The target is the RNA-binding protein KhpA from the Patescibacteria group.

Target sequence: MEPDQAFLEYAVKALVDHPEAVETARVIDQMGVLLTLTVHPDDMGKIIGKSGKTAEALRILLRVVGMKGNARVNLKINEPIGGKREPEVKTVDEALDALS

Starting minibinder sequence: SLEPILQILVIIIKFFDKLFLGNGVDKDELIKEFKKKLEKAVKEGGLIIDVDEVVDVMKDVAKNKDKLNDPKILKKIEKKLEKVFDKIWDNNQ

Here is the predicted structure of the unmutated complex.
């Protein structure tokens, strides 16, 4: 597991009440590394923090971790899985297959 | 190993979280708690880290808590953190 993804997963699991629901994915594109984060809906407030400051701190530290690998690391916090809807979200593996 | 360094990063994130709770946070006590946790993690992880340098950066963050909307101040803090973590990564490979 790459240090940027390992950091995100470790840090978020330490911050939330439902660490078992934490999921991360890593995609490399033209803009650099994209890390996506999904947490339990009840934990969204903890990840965003007051006025978004916790999420901003995560982004700052991800940039610091990414600089070691000469990669610009971007964070996307996914919408919580709260309602029923058709499955339209592709996995990272499916997205990578589509690009090959 | 990578895990002791990840613990340092978590300690820093928790510092940011506590700092921005926003209701009369005692900055001196927060810094003292941060240093104590950092020293413990450094010792337990066997890390080669300049604790005073890390603490000095976090003091800057606390001092500029209300000014982090200013891109110039934010960029300066980011650059200081990058310098500190470059040393941490290099010294603990």
């Amino acid at each position: 597991m790459e240090p940027d993804q390992a950091f995100l997963e470790y840090a978020v699991k330490a911050l939330v009440d439902h660490p078992e629901a934490v999921e991360t994915a890593r995609v490399i594109d033209q803009m650099g590394v994209l890390l996506t984060l999904t947490v339990h809906p009840d934990d969204m407030g903890k990840i965003i923090g007051k006025s978004g400051k916790t999420a901003e701190a995560l982004r700052i530290l991800l940039r610091v971790v990414g600089m070691k690998g000469n990669a610009r690391v971007n964070l996307k916090i996914n919408e919580p899985i709260g309602g029923k809807r058709e499955p339209e979200v592709k996995t990272v593996d499916e997205a990578l297959d589509a690009l090959s | 190993s990578l895990e002791p360094i990840l613990q340092i990063l978590v300690i820093i994130i928790k510092f940011f979280d506590k700092l921005f709770l926003g209701n009369g946070v005692d900055k001196d006590e927060l810094i003292k708690e941060f240093k104590k946790k950092l020293e413990k993690a450094v010792k337990e992880g066997g890390l080669i880290i300049d604790v005073d340098e890390v603490v000095d950066v976090m003091k800057d963050v606390a001092k500029n808590k209300d000014k982090l909307n200013d891109p110039k101040i934010l960029k300066k803090i980011e650059k200081k953190l990058e310098k500190v973590f470059d040393k941490i990564w290099d010294n603990n490979q």

Every structure and every effect on binding described here was predicted by a model, not measured.

The first mutant was D17E+E82K. Asp17, in the binder's first helix, hydrogen-bonded to target Thr54, while Glu82, in its fourth helix, rested against target Met67. In silico, the pair performed about as well as the starting design, which remained the running best. The binder shifted on the target, with Glu17 meeting target Ile60 and forming a salt bridge to Arg63, while Lys82 found no lasting partner. The new contacts may simply have offset the lost ones.

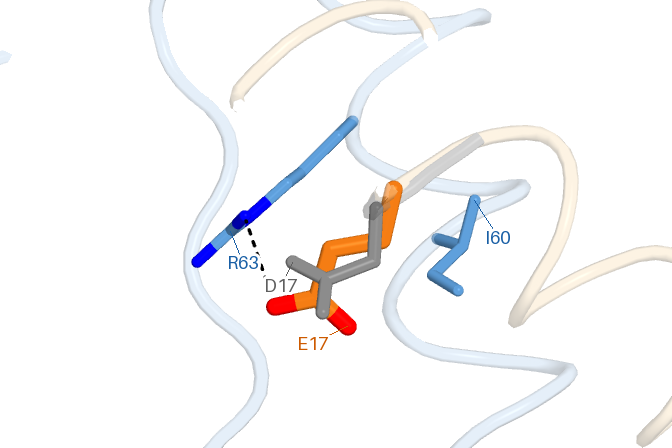
D17E near target Ile60 and Arg63, with the old binder laid onto the new pose, the old side chain in gray, the new one in orange and target residues in blue. Dashes in these pictures mark polar contacts in a single prediction; the text goes by what most predictions agree on, which may be fewer bonds.

V10I enlarged a first-helix valine that sat against target Tyr10 and Ala11. This mutant underperformed the running best in silico, and the model could not place it with confidence. Isoleucine adds just one carbon, so the space against that target helix may already have been full.

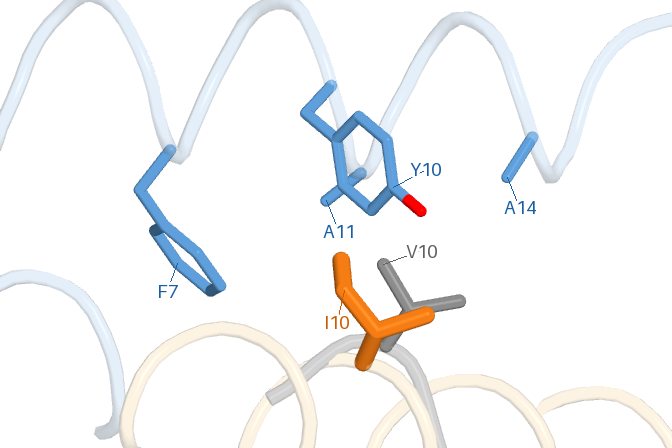
V10I beside target Phe7, Tyr10, Ala11 and Ala14.

L9F+E82D changed the binder's Leu9, which touched target Phe7, and shortened Glu82, the neighbor of target Met67. Together they underperformed in silico. No reliable pose emerged to show why. The ring could have been too bulky or the aspartate less suited to a helix, and the two effects could not be separated.

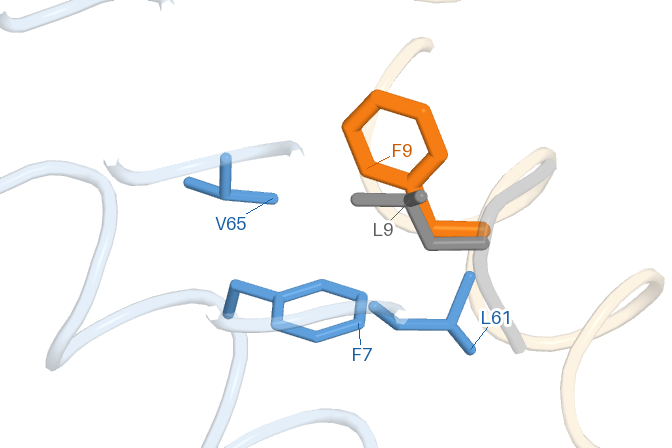
L9F among target Phe7, Leu61 and Val65.

D17H replaced the binder aspartate that hydrogen-bonded to target Thr54. The computed result was roughly a tie with the running best. His17 leaned on target Leu15 instead, and binder Val10 lost touch with target Ala11. The hydrogen bond appeared to be replaceable, though the histidine was not kept.

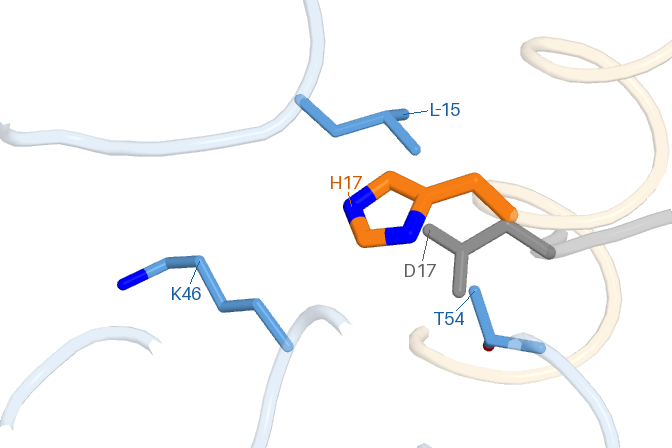
D17H with target Leu15, Lys46 and Thr54.

In L9D+N69S, an acid replaced the binder leucine beside target Phe7, and serine replaced a loop asparagine that only grazed target Lys53. The mutant underperformed in silico, with no trustworthy binding arrangement. Putting a charge against a hydrophobic surface was the likelier cause, although the loop mutation may have contributed.

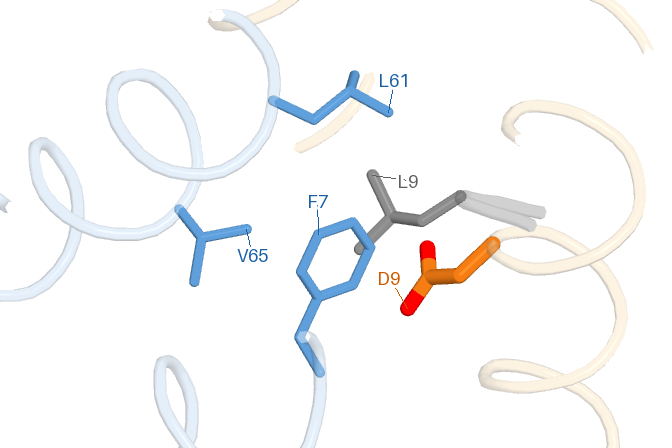
L9D facing target Phe7, Leu61 and Val65.

F85Y added a hydroxyl to a fourth-helix ring that lay against target Val64. It outperformed the starting design in silico by a wide margin and became the running best. Tyr85 kept that contact and also reached target Val65 and Lys68. Nearby, binder Leu81 met target Val64, and binder Asp86 formed a salt bridge with target Lys68. Tyrosine probably suited this spot because it offers a ring to the valines and a polar tip where the surface becomes charged.

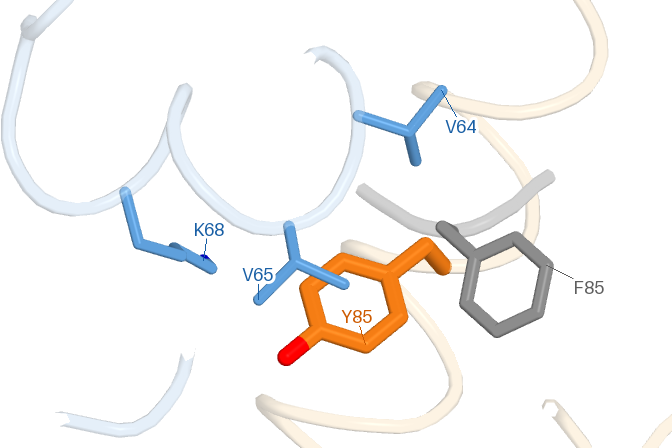
F85Y against target Val64, Val65 and Lys68.

With Tyr85 in place, E3V+E78Q removed two binder charges. Glu3 had rested on target Tyr10, and Glu78 had made a salt bridge with target Arg63. Predicted binding was essentially unchanged, and neither mutation was kept. Val3 only brushed the tyrosine and Gln78 only skimmed target Arg63 and Val64, while binder Glu82 picked up a contact with that valine. Neither of the replaced glutamates seemed essential.

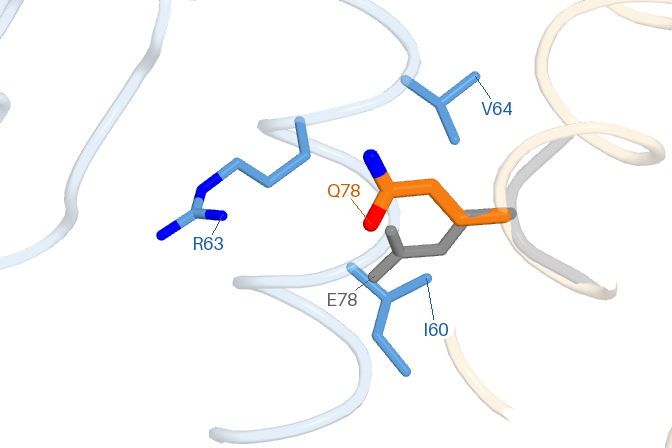
E78Q near target Ile60, Arg63 and Val64.

F20M exchanged the first-helix ring lying against target Lys53 for a flexible side chain. In silico, it underperformed the running best. Met20 still touched the lysine, but binder Gln7 lost its hydrogen bond to target Tyr10, and binder Asp86 lost its salt bridge to target Lys68. These distant losses suggested that the rigid ring helped seat the whole binder.

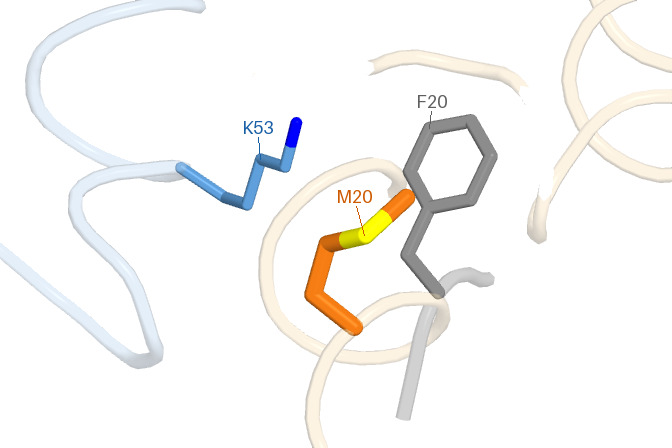
F20M next to target Lys53.

E82P+Y85A altered two fourth-helix residues: Glu82, on target Met67, and Tyr85, on target Val64, Val65 and Lys68. This combination underperformed badly in silico and left the pose uncertain. Proline tends to break helices, and alanine cannot fill the space of a tyrosine, so either could have done the damage.

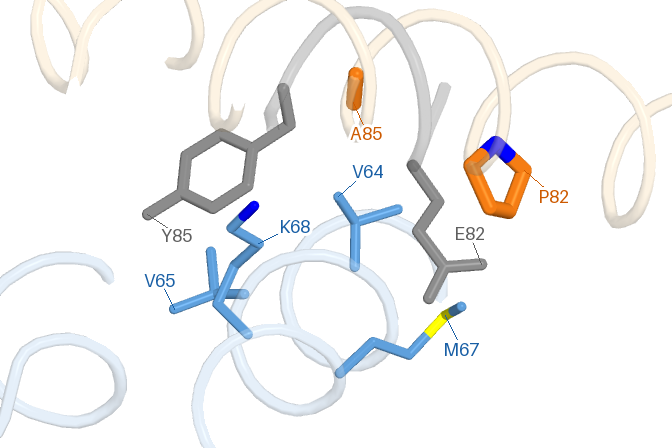
Y85A and E82P opposite target Val64, Val65, Met67 and Lys68.

L6R replaced a first-helix leucine nestled against target Phe7 and Tyr10. The mutant fell far below the running best in silico, and the model found no convincing way to dock it. A long, charged side chain was probably a poor fit for a partly buried aromatic patch.

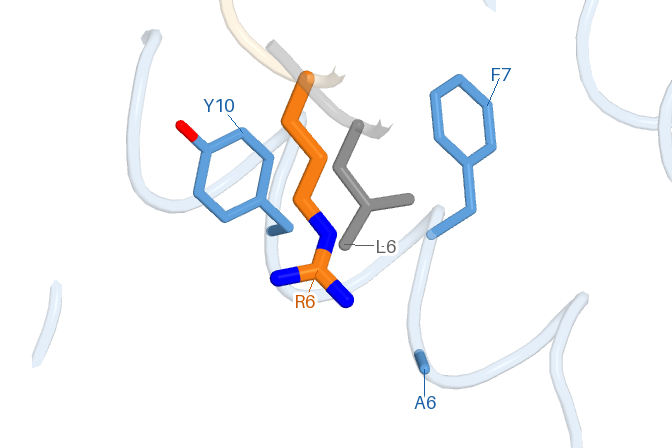
L6R by target Ala6, Phe7 and Tyr10.

L81W put a tryptophan where the binder's Leu81 touched target Val64. It underperformed heavily in silico. There was no dependable pose to inspect, but the double ring may have been too large to let the fourth helix settle against the target.

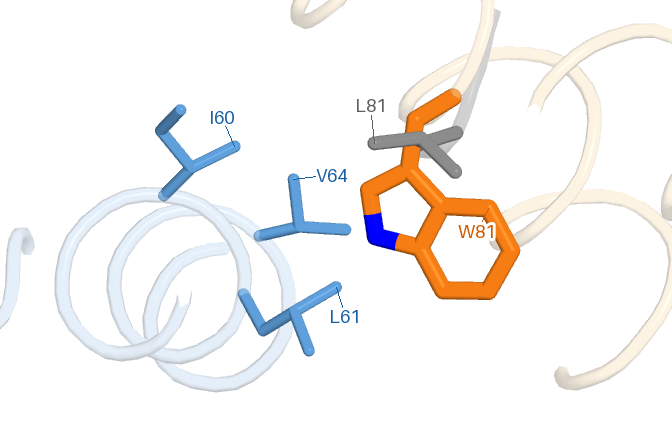
L81W alongside target Ile60, Leu61 and Val64.

L6F returned to the binder leucine on target Phe7 and Tyr10. In silico, this mutant far outperformed the running best and took its place. Phe6 held both aromatic partners and extended to target Pro3 and Ala6. Binder Leu2, Leu9 and Glu78 gained contacts with target Pro3, Leu61 and Ile60, respectively, although Gln7 let go of target Tyr10 and Leu81 of target Val64. A broad, flat ring likely covered the patch more fully than leucine had.

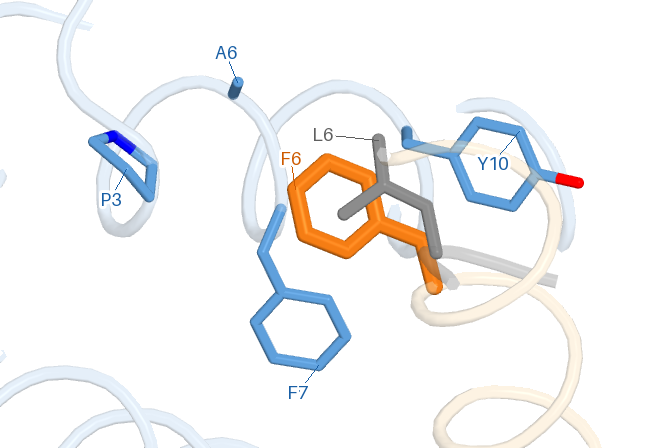
L6F with target Pro3, Ala6, Phe7 and Tyr10.

F6V, made on the design carrying Phe6 and Tyr85, swapped the ring spanning target Pro3, Ala6, Phe7 and Tyr10 for valine. It underperformed sharply in silico and could not be positioned reliably. Being hydrophobic was apparently not enough here, since the side chain also needed reach.

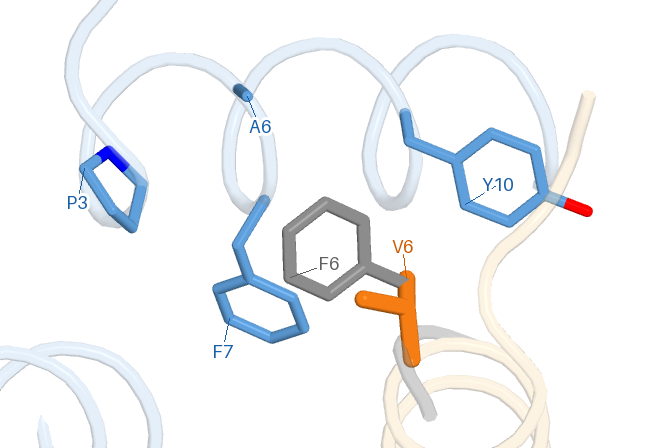
F6V with target Pro3, Ala6, Phe7 and Tyr10.

E3F introduced a ring where the binder's Glu3 lay on target Tyr10. The mutant came out about level in silico and was set aside. Phe3 touched the same tyrosine and added no partners. Together with the earlier valine, this suggested a tolerant position at the edge of the interface.

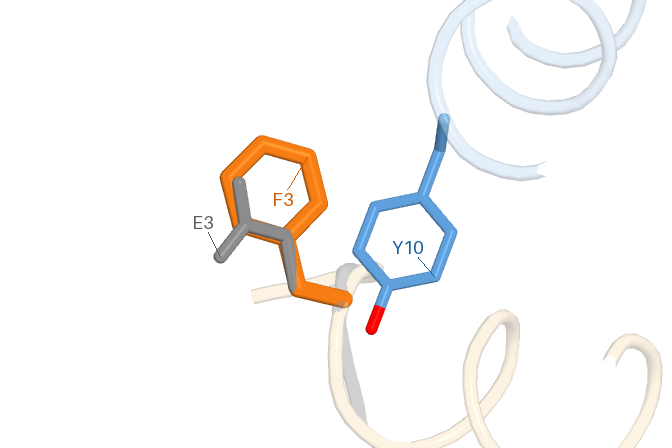
E3F beside target Tyr10.

D17A+L21D changed binder Asp17, hydrogen-bonded to target Thr54, and the loop residue Leu21, whose backbone bonded to target Lys50. The pair outperformed the running best in silico, and both mutations were carried forward. Ala17 and Asp21 made only glancing contact with those partners. Binder Leu81 gained target Leu61, while Phe6 lost target Pro3 and Leu74 lost target Ile60. These contacts did not readily explain the gain. Alanine may have favored the helix, or the new acid may have suited the nearby lysine, but neither was tested alone.

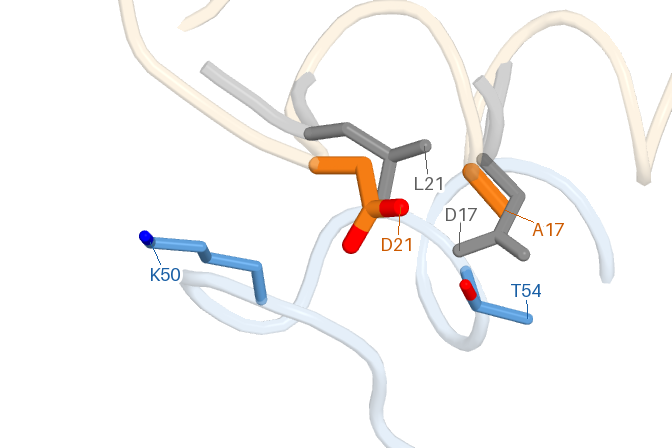
D17A and L21D near target Lys50 and Thr54.

N69Q+E78W lengthened the binder's Asn69, by now hydrogen-bonded to target Lys53, and replaced Glu78, which touched target Ile60 and paired with Arg63. The result was a large underperformance in silico. Gln69 had no stable partner, and Trp78 lay across target Ile60, Val64 and Met67. Binder Leu9 and Leu81 both came away from target Leu61, and Leu74 from target Glu56. The lost loop bond, the bulk of tryptophan or both could have been responsible.

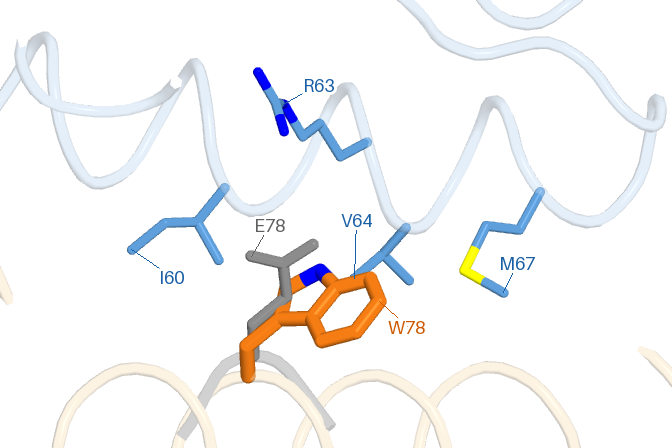
E78W among target Ile60, Arg63, Val64 and Met67.

I13V+Y85W trimmed binder Ile13, which touched target Leu15, Ala57, Leu58 and Leu61, and enlarged Tyr85, on target Val64, Val65 and Lys68. In silico, it greatly underperformed the running best. Val13 retained only target Leu58 and Leu61, and Trp85 kept the valines but lost the lysine. Contacts also rearranged elsewhere, and the bond from binder Asn69 to target Lys53 disappeared. Both new residues plausibly fitted less well, though their shares of the loss were unknown.

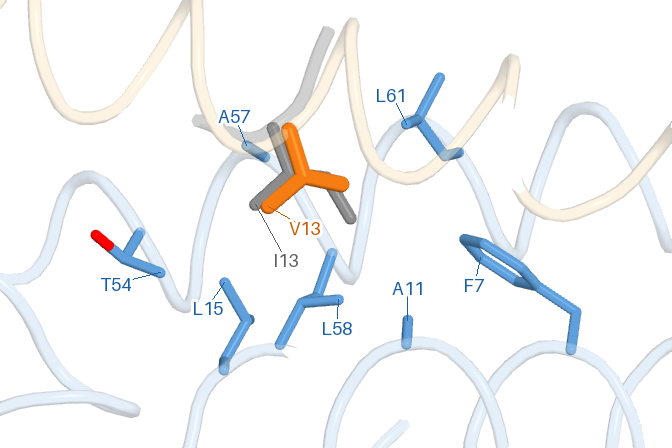
I13V surrounded by target Phe7, Ala11, Leu15, Thr54, Ala57, Leu58 and Leu61.

E78F changed only the binder glutamate that contacted target Ile60 and made the salt bridge to Arg63. It roughly matched the running best in silico and was not adopted. Phe78 touched target Arg63, Val64, Met67, Leu96 and Leu99, binder Lys75 also reached target Leu99, and the backbone of Asp21 bonded to target Lys50. However, the binder lost the same contacts with target Leu61 and Glu56 as in N69Q+E78W. Gains and losses seemed to cancel, which also suggested that those losses alone did not explain the earlier drop.

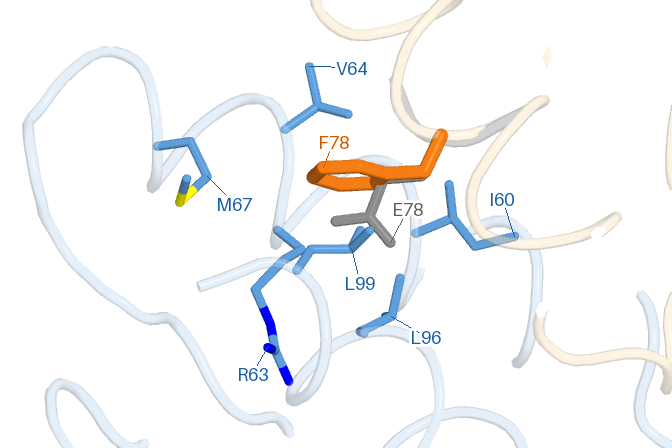
E78F with target Ile60, Arg63, Val64, Met67, Leu96 and Leu99, the old binder laid onto the new pose.

The best design overall carried L6F+D17A+L21D+F85Y. It far outperformed the starting design in silico, and its interface was predicted with confidence.

Final sequence: SLEPIFQILVIIIKFFAKLFDGNGVDKDELIKEFKKKLEKAVKEGGLIIDVDEVVDVMKDVAKNKDKLNDPKILKKIEKKLEKVYDKIWDNNQ

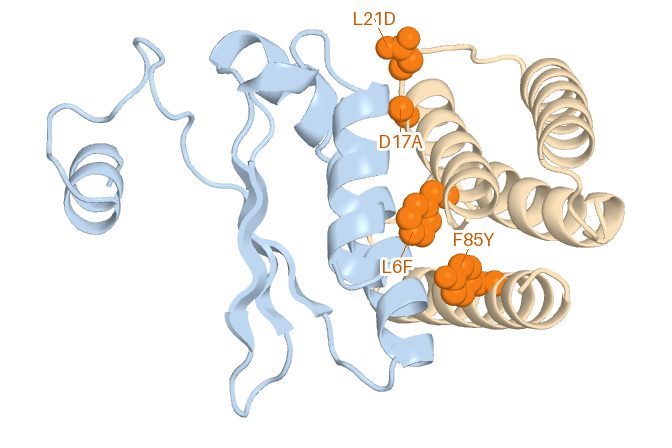
The final complex, with the target in pale blue, the binder in pale orange and the side chains that differ from the start as orange spheres.

For this target, the predictions favored two binder helices with closely fitted hydrophobic side chains. The clearest gains came from two aromatics: Phe6 against target Phe7 and Tyr10, and Tyr85 against target Val64, Val65 and Lys68. Between them, binder Leu9, Val10, Ile13 and Leu81 covered the hydrophobic surface around target Ala11, Leu15 and Leu61, and fared best at their original sizes. Toward the edges, the favored design kept Phe20 and Asn69 on target Lys53 and set two acids, Asp86 and Asp90, against target Lys68. Ala17 and Asp21 helped as a pair, while binder positions 3 and 78 accepted some substitutions without benefit.

The predictions argued against a charged or small residue at binder position 6, extra bulk at 10 or 81, and methionine in place of the ring at 20. Mutants with phenylalanine or aspartate at 9, valine at 13, tryptophan at 78, proline at 82, or alanine or tryptophan at 85 were also disfavored, although each of those came with a second mutation.